The target is a DUF2190 family protein from Nostoc.

Target sequence: MAISYQAQSTVAGVQRAPGYLTVTTAGSIAAGAKSVFIYNAGTKNGIVLGANIVPGQGLSWETTGNDTIGAIAYDPTKDAAATATGTTFWISSLS

Starting binder: SPPPQYRARNVGGRWTAKATLTDEDGNEFEATEPIKDGKLSAAVLARLRRRAEELREEYRRQQ

Here is the predicted structure of the unmutated complex.
């Protein structure tokens, strides 16, 4: 028997995510999300949109109506000075 | 104390950034500014952090 996460949302394509994706590599959240949350859960600095993100710091974006969020580049492997760091981001987004 | 938390919110096509700084007693100090296209740039974060820290220091002087 598999234990599974249970969602209570009834709207297709929209639901509350119960957790975060754990991310340790550079990437980008594609444009078009309605909300985004990025949190530095590690012990070192990382980069989001070129800004230095320290441990314990969170950034969120929320929109209303038909507005969407542009692409968000992130890199938990280095700081804004390009020094290799190696942190962990928790990322959640809703489209 | 944890670092400030930042939020960009779009209401009616207008983006506003907010920083929330929470002290050890649970008091919250908030700063906001309008931004373009949801850009939480290093400059935006630094300005908001400084403003929230100024509010915290003013509160502390009044205690």
């Amino acid at each position: 028997m598999a234990i599974s996460y249970q969602a209570q949302s009834t709207v297709a394509g929209v639901q509350r995510a119960p957790g975060y994706l754990t991310v340790t590599t550079a990437g980008s959240i594609a444009a078009g999300a309605k909300s985004v949350f990025i949190y530095n859960a590690g012990t070192k600095n990382g980069i989001v949109l070129g800004a230095n993100i320290v441990p314990g710091q969170g950034l969120s974006w929320e929109t209303t109506g038909n507005d969407t969020i542009g692409a968000i580049a992130y890199d938990p492997t280095k700081d804004a000075a390009a020094t290799a760091t190696g942190t962990t981001f928790w990322i959640s987004s809703l489209s | 104390s944890p670092p400030p938390q930042y939020r960009a919110r779009n209401v009616g096509g207008r983006w506003t950034a907010k920083a929330t700084l929470t002290d050890e007693d649970g008091n919250e100090f908030e700063a906001t500014e309008p931004i373009k296209d949801g850009k939480l740039s290093a400059a935006v974060l630094a300005r908001l952090r400084r403003r929230a820290e100024e509010l915290r220091e003013e509160y502390r002087r009044q205690q």

All structures and effects described here are a model's predictions, plausible but untested by experiment.

## Step 1: Ala42

What does A42I do in the binder's helix?

Result: It is expected to hurt badly. Ala42 rests against the target's Ala51, and with isoleucine the binder cannot be placed reliably, perhaps because the branched side chain lacks room. The starting design remains the template, the best so far and the basis for the next step.

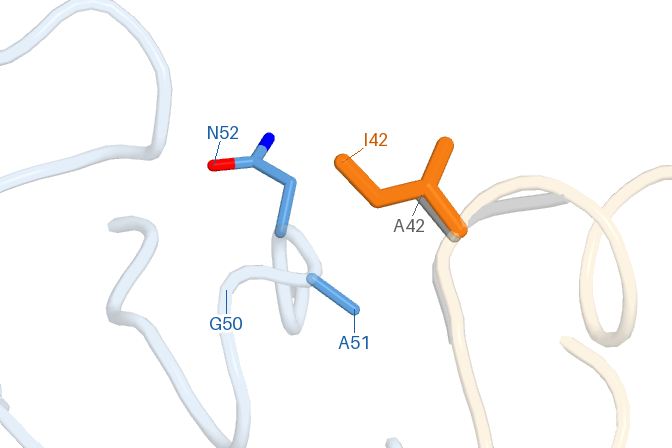
A42I overlaid on the template's pose near target Ala51, with the old side chain gray, the new one orange and target residues blue. Throughout, dashed lines are the polar contacts of just the one model drawn; the discussion ignores those that don't recur across predictions.

## Step 2: Ala8

How does A8L fare in the binder's first strand?

Result: Predicted affinity decreases sharply. Ala8 hydrogen-bonds backbone to backbone with target Ser60 and Glu62, as paired strands do, and lies against target Trp61. Leucine leaves the binding arrangement uncertain, so its bulk may fit poorly here.

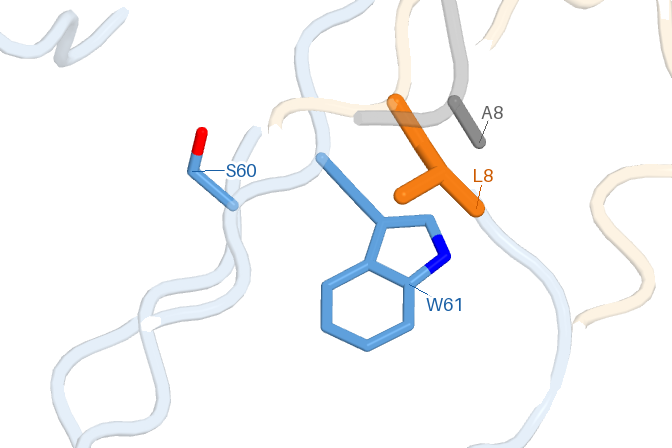
A8L beside target Ser60 and Trp61.

## Step 3: Trp15

What about W15Y, an aromatic swap in the second strand?

Result: It is computed to be strongly unfavorable. Trp15 nestles against target Trp61, Thr63 and Ile69, whereas tyrosine yields no convincing complex. A smaller, more polar ring probably cannot cover that patch.

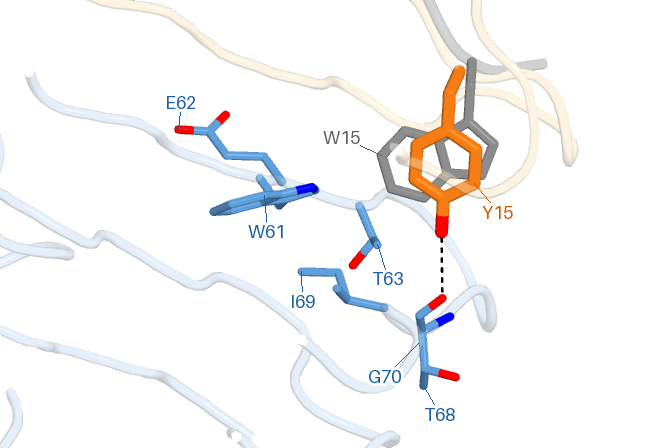
W15Y with target Trp61, Thr63 and Ile69.

## Step 4: Pro3

What follows from P3E in the binder's opening loop?

Result: This mutation is expected to hurt. Proline touches target Val54, Gly56 and Gln57, while glutamate keeps only Val54. A compact, rigid ring seems to suit this surface better than a flexible, charged chain.

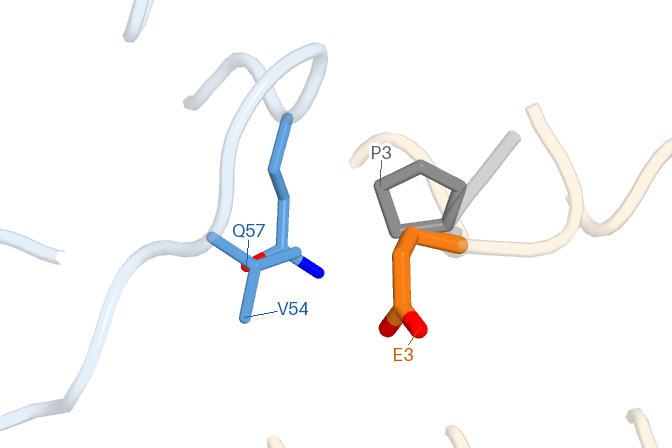
P3E near target Val54 and Gln57, with the old binder overlaid on the new pose.

## Step 5: Gln5

How does the first strand respond to Q5L?

Result: Predicted affinity decreases. Gln5 hydrogen-bonds to the backbone of target Gly56 and Gly58 and leans on Gln57. Leucine's side chain cannot form such bonds and only grazes Gly58. Binder Pro4 also loses its backbone bond to target Gln57, and binder Arg9 its salt bridge to target Glu62.

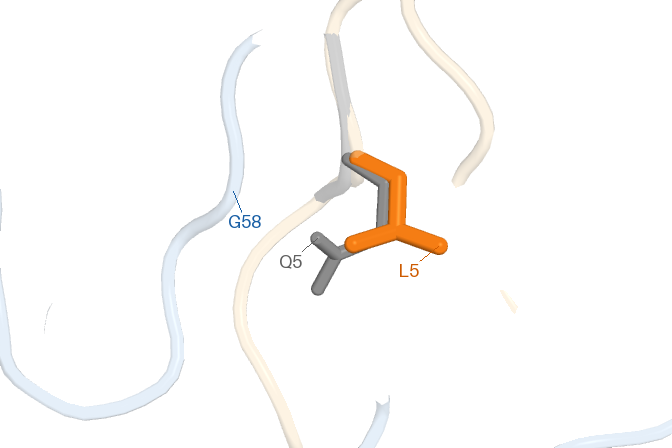
Q5L near target Gly58, with the old binder overlaid on the new pose.

## Step 6: Arg9 and Ala42

What happens with R9V in the first strand and A42G in the helix?

Result: The pair is expected to hurt greatly. Valine cannot form a salt bridge with target Glu62, and glycine hardly reaches target Ala51. Binder Arg7 loses its own bridge to Glu62, while the binder's Pro4 bond and Gln5 packing with target Gln57 disappear. Neither mutation can be blamed alone.

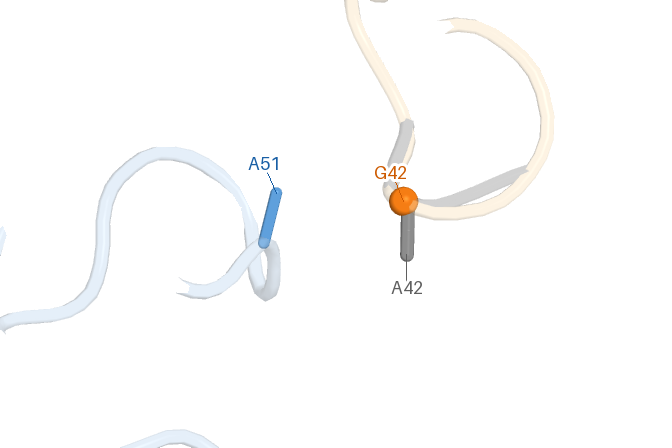
A42G near target Ala51, with the old binder overlaid on the new pose.

## Step 7: Leu40

What does L40F do in the loop before the helix?

Result: It is computed to be unfavorable. Like leucine, phenylalanine meets target Leu59 and Trp61. Binder Arg7 gains packing against target Glu62, but binder Pro4, Gln5 and Ala42 lose contacts, suggesting that the larger ring nudges the interface out of line.

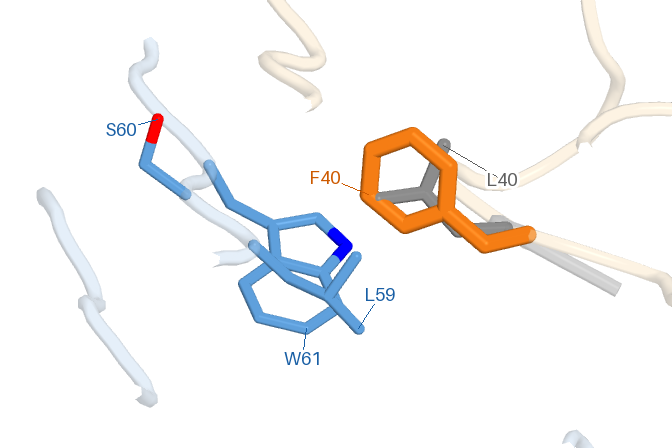
L40F with target Leu59, Ser60 and Trp61.

## Step 8: Tyr6 and Arg9

How do Y6S and R9H fare together in the first strand?

Result: Predicted affinity decreases steeply, and no dependable complex emerges. Tyr6 lies against target Gln57 and Leu59, its backbone pairing with Gly58 and Ser60. Serine removes the ring, and mostly neutral histidine is a poor partner for target Glu62. Either could matter.

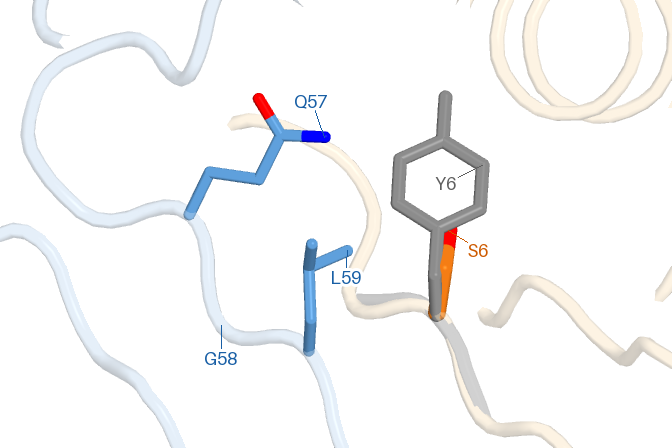
Y6S beside target Gln57, Gly58 and Leu59.

## Step 9: Trp15

What comes of W15S in the second strand?

Result: It is expected to hurt severely. The binder sits differently, with serine hydrogen-bonding to target Asp67. That bond apparently cannot replace tryptophan's broad contact with target Trp61, Thr63 and Ile69.

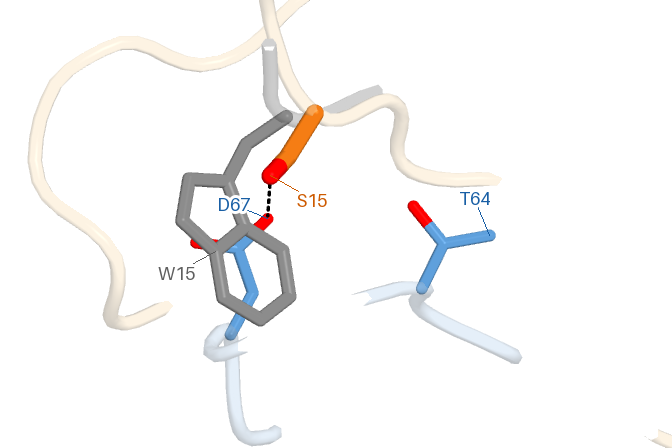
W15S near target Thr64 and Asp67, with the old binder overlaid on the new pose.

## Step 10: Gln5 and Ala8

What if the first strand takes both Q5N and A8M?

Result: The combination is computed to be highly unfavorable. The shorter asparagine loses glutamine's hydrogen bonds and just brushes target Gly58. The binder's Pro4 bond and Arg7 salt bridge also go. Methionine keeps alanine's contacts, so a longer side chain can sit there, though its share of the cost is unknown.

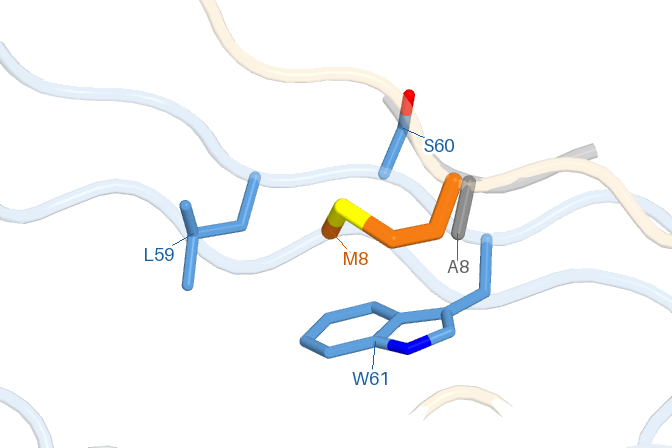
A8M with target Leu59, Ser60 and Trp61.

## Step 11: Arg9

How does R9F do on its own?

Result: Predicted affinity decreases. Phenylalanine rests against target Glu62 in place of the salt bridge, and binder Gln5 stops packing against target Gln57. The acidic glutamate plausibly prefers a positive neighbor.

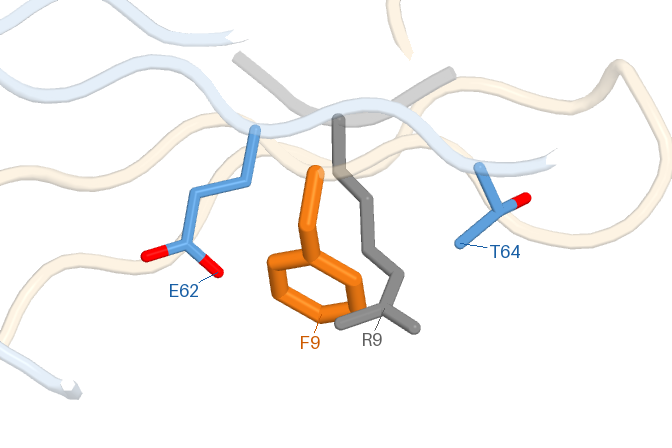
R9F beside target Glu62 and Thr64.

## Step 12: Gln5

What is the effect of Q5S, a small polar substitution?

Result: It is expected to hurt. Serine only skims target Gly58, and binder Arg9 trades its salt bridge with target Glu62 for simple packing. Taken with leucine and asparagine, this suggests that position 5 needs both reach and hydrogen bonding.

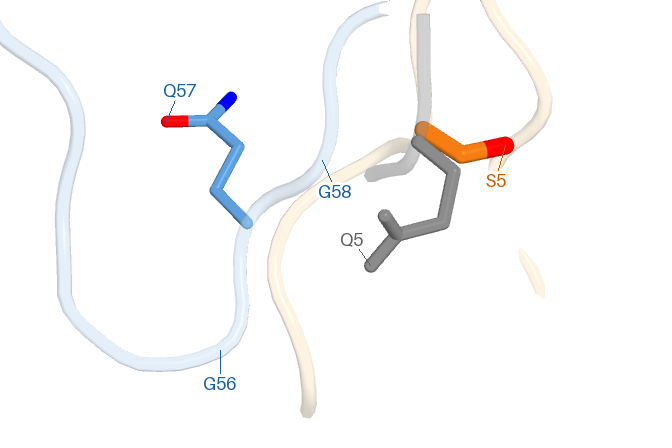
Q5S with target Gly56, Gln57 and Gly58.

## Step 13: Tyr6 and Arg9

Where do Y6P and R9A lead?

Result: They are computed to be very unfavorable, and the binder's placement becomes uncertain. Proline lacks the backbone NH used in strand pairing, and alanine has no charge to offer target Glu62. Both may contribute.

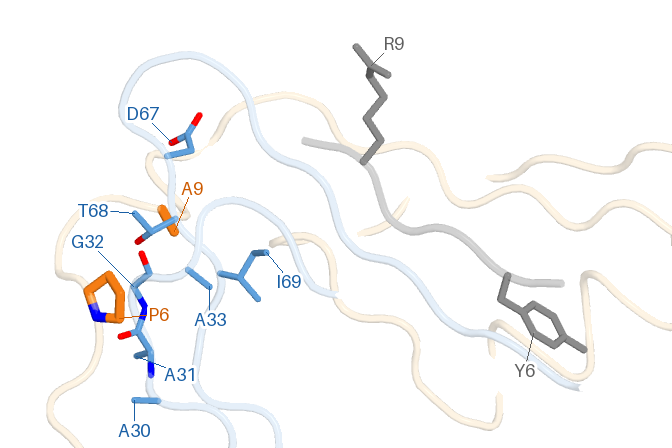
The Y6P, R9A variant overlaid on the template's pose, with target Ala30 to Ala33 and Asp67 to Ile69.

## Step 14: Ala8

What does A8E do in the middle of the first strand?

Result: Predicted affinity decreases greatly, with no trustworthy arrangement to inspect. A negative charge may be unwelcome beside target Trp61 and the acidic Glu62. The template is still the starting design.

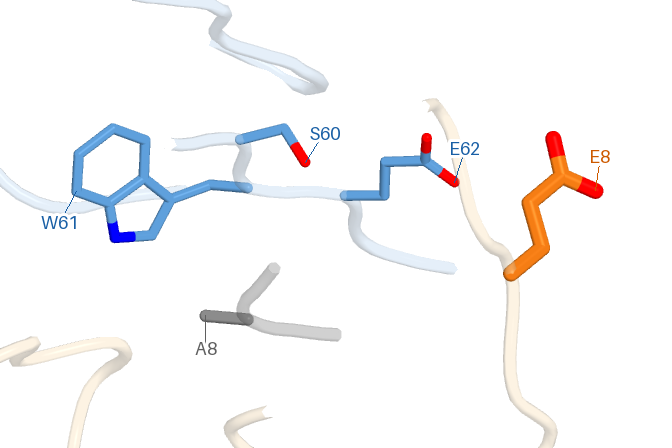
A8E overlaid on the template's pose near target Ser60, Trp61 and Glu62.

## Step 15: Tyr6

What about Y6F, which removes the ring's hydroxyl?

Result: It is expected to help, and joins the template. Phenylalanine keeps the packing with target Gln57 and Leu59 and the backbone bonds to Gly58 and Ser60. These unchanged contacts do not explain the gain, though a less polar ring may suit the spot.

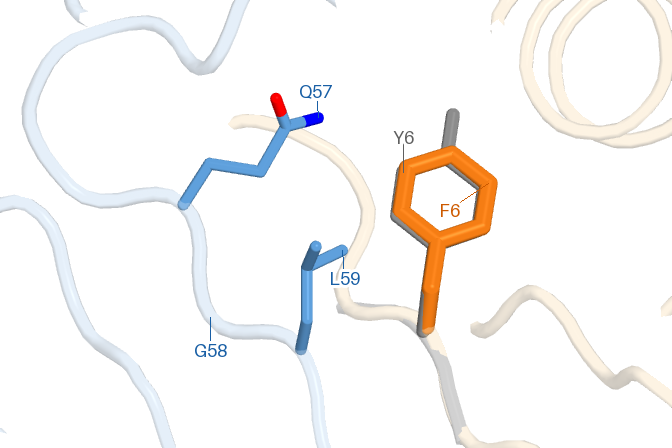
Y6F beside target Gln57, Gly58 and Leu59.

## Step 16: Asn10 and Lys39

How do N10A in the first strand and K39L in the loop before the helix fare?

Result: Predicted affinity increases substantially, and both mutations are kept. Like asparagine, Ala10 bonds through its backbone to target Glu62 and Thr64 and touches Thr63 and Asp67, so the amide looks dispensable. Lys39 has no steady target contact, whereas leucine lightly brushes target Leu49. Binder Gly12 also gains a backbone hydrogen bond to target Asp67. The credit cannot be assigned to either mutation alone.

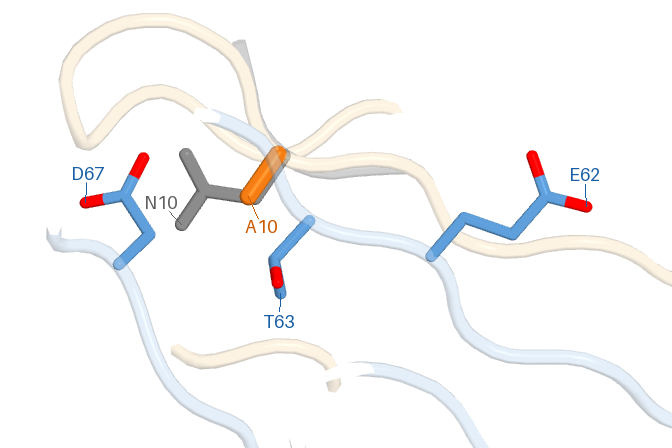
N10A with target Glu62, Thr63 and Asp67.

## What this target wants

The best design carries Y6F, N10A and K39L, and is predicted to bind far better than the start, with a confidently modelled interface.

Final binder: SPPPQFRARAVGGRWTAKATLTDEDGNEFEATEPIKDGLLSAAVLARLRRRAEELREEYRRQQ

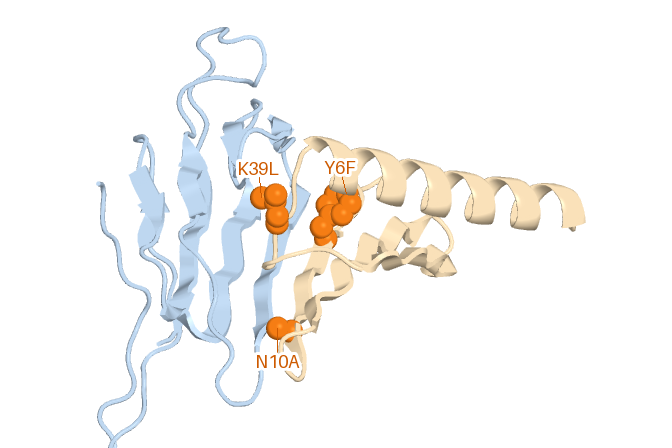
The final complex, with the target pale blue, the binder pale orange and the mutated side chains as orange spheres.

The predictions favor a binder strand whose backbone, at positions 6, 8 and 10, pairs with the target from Gly58 to Thr64. Along it, they prefer glutamine at 5 to reach the target's backbone, phenylalanine at 6, a small alanine at 8, and arginines at 7 and 9 facing target Glu62. Alanine suffices at 10, at least alongside leucine at 39.

Around that strand, they favor closely fitted nonpolar contacts: binder Pro3 on target Val54, binder Trp15 across target Trp61, Thr63 and Ile69, binder Leu40 on target Leu59 and Trp61, and binder Ala42 on target Ala51. They argue against bulk at 8, 40 or 42, glutamate at 3 or 8, shrinking Gln5 or Trp15, and removing the charge at 9. Losing the ring at 6 also looks risky, although it is only tried together with a mutation of Arg9.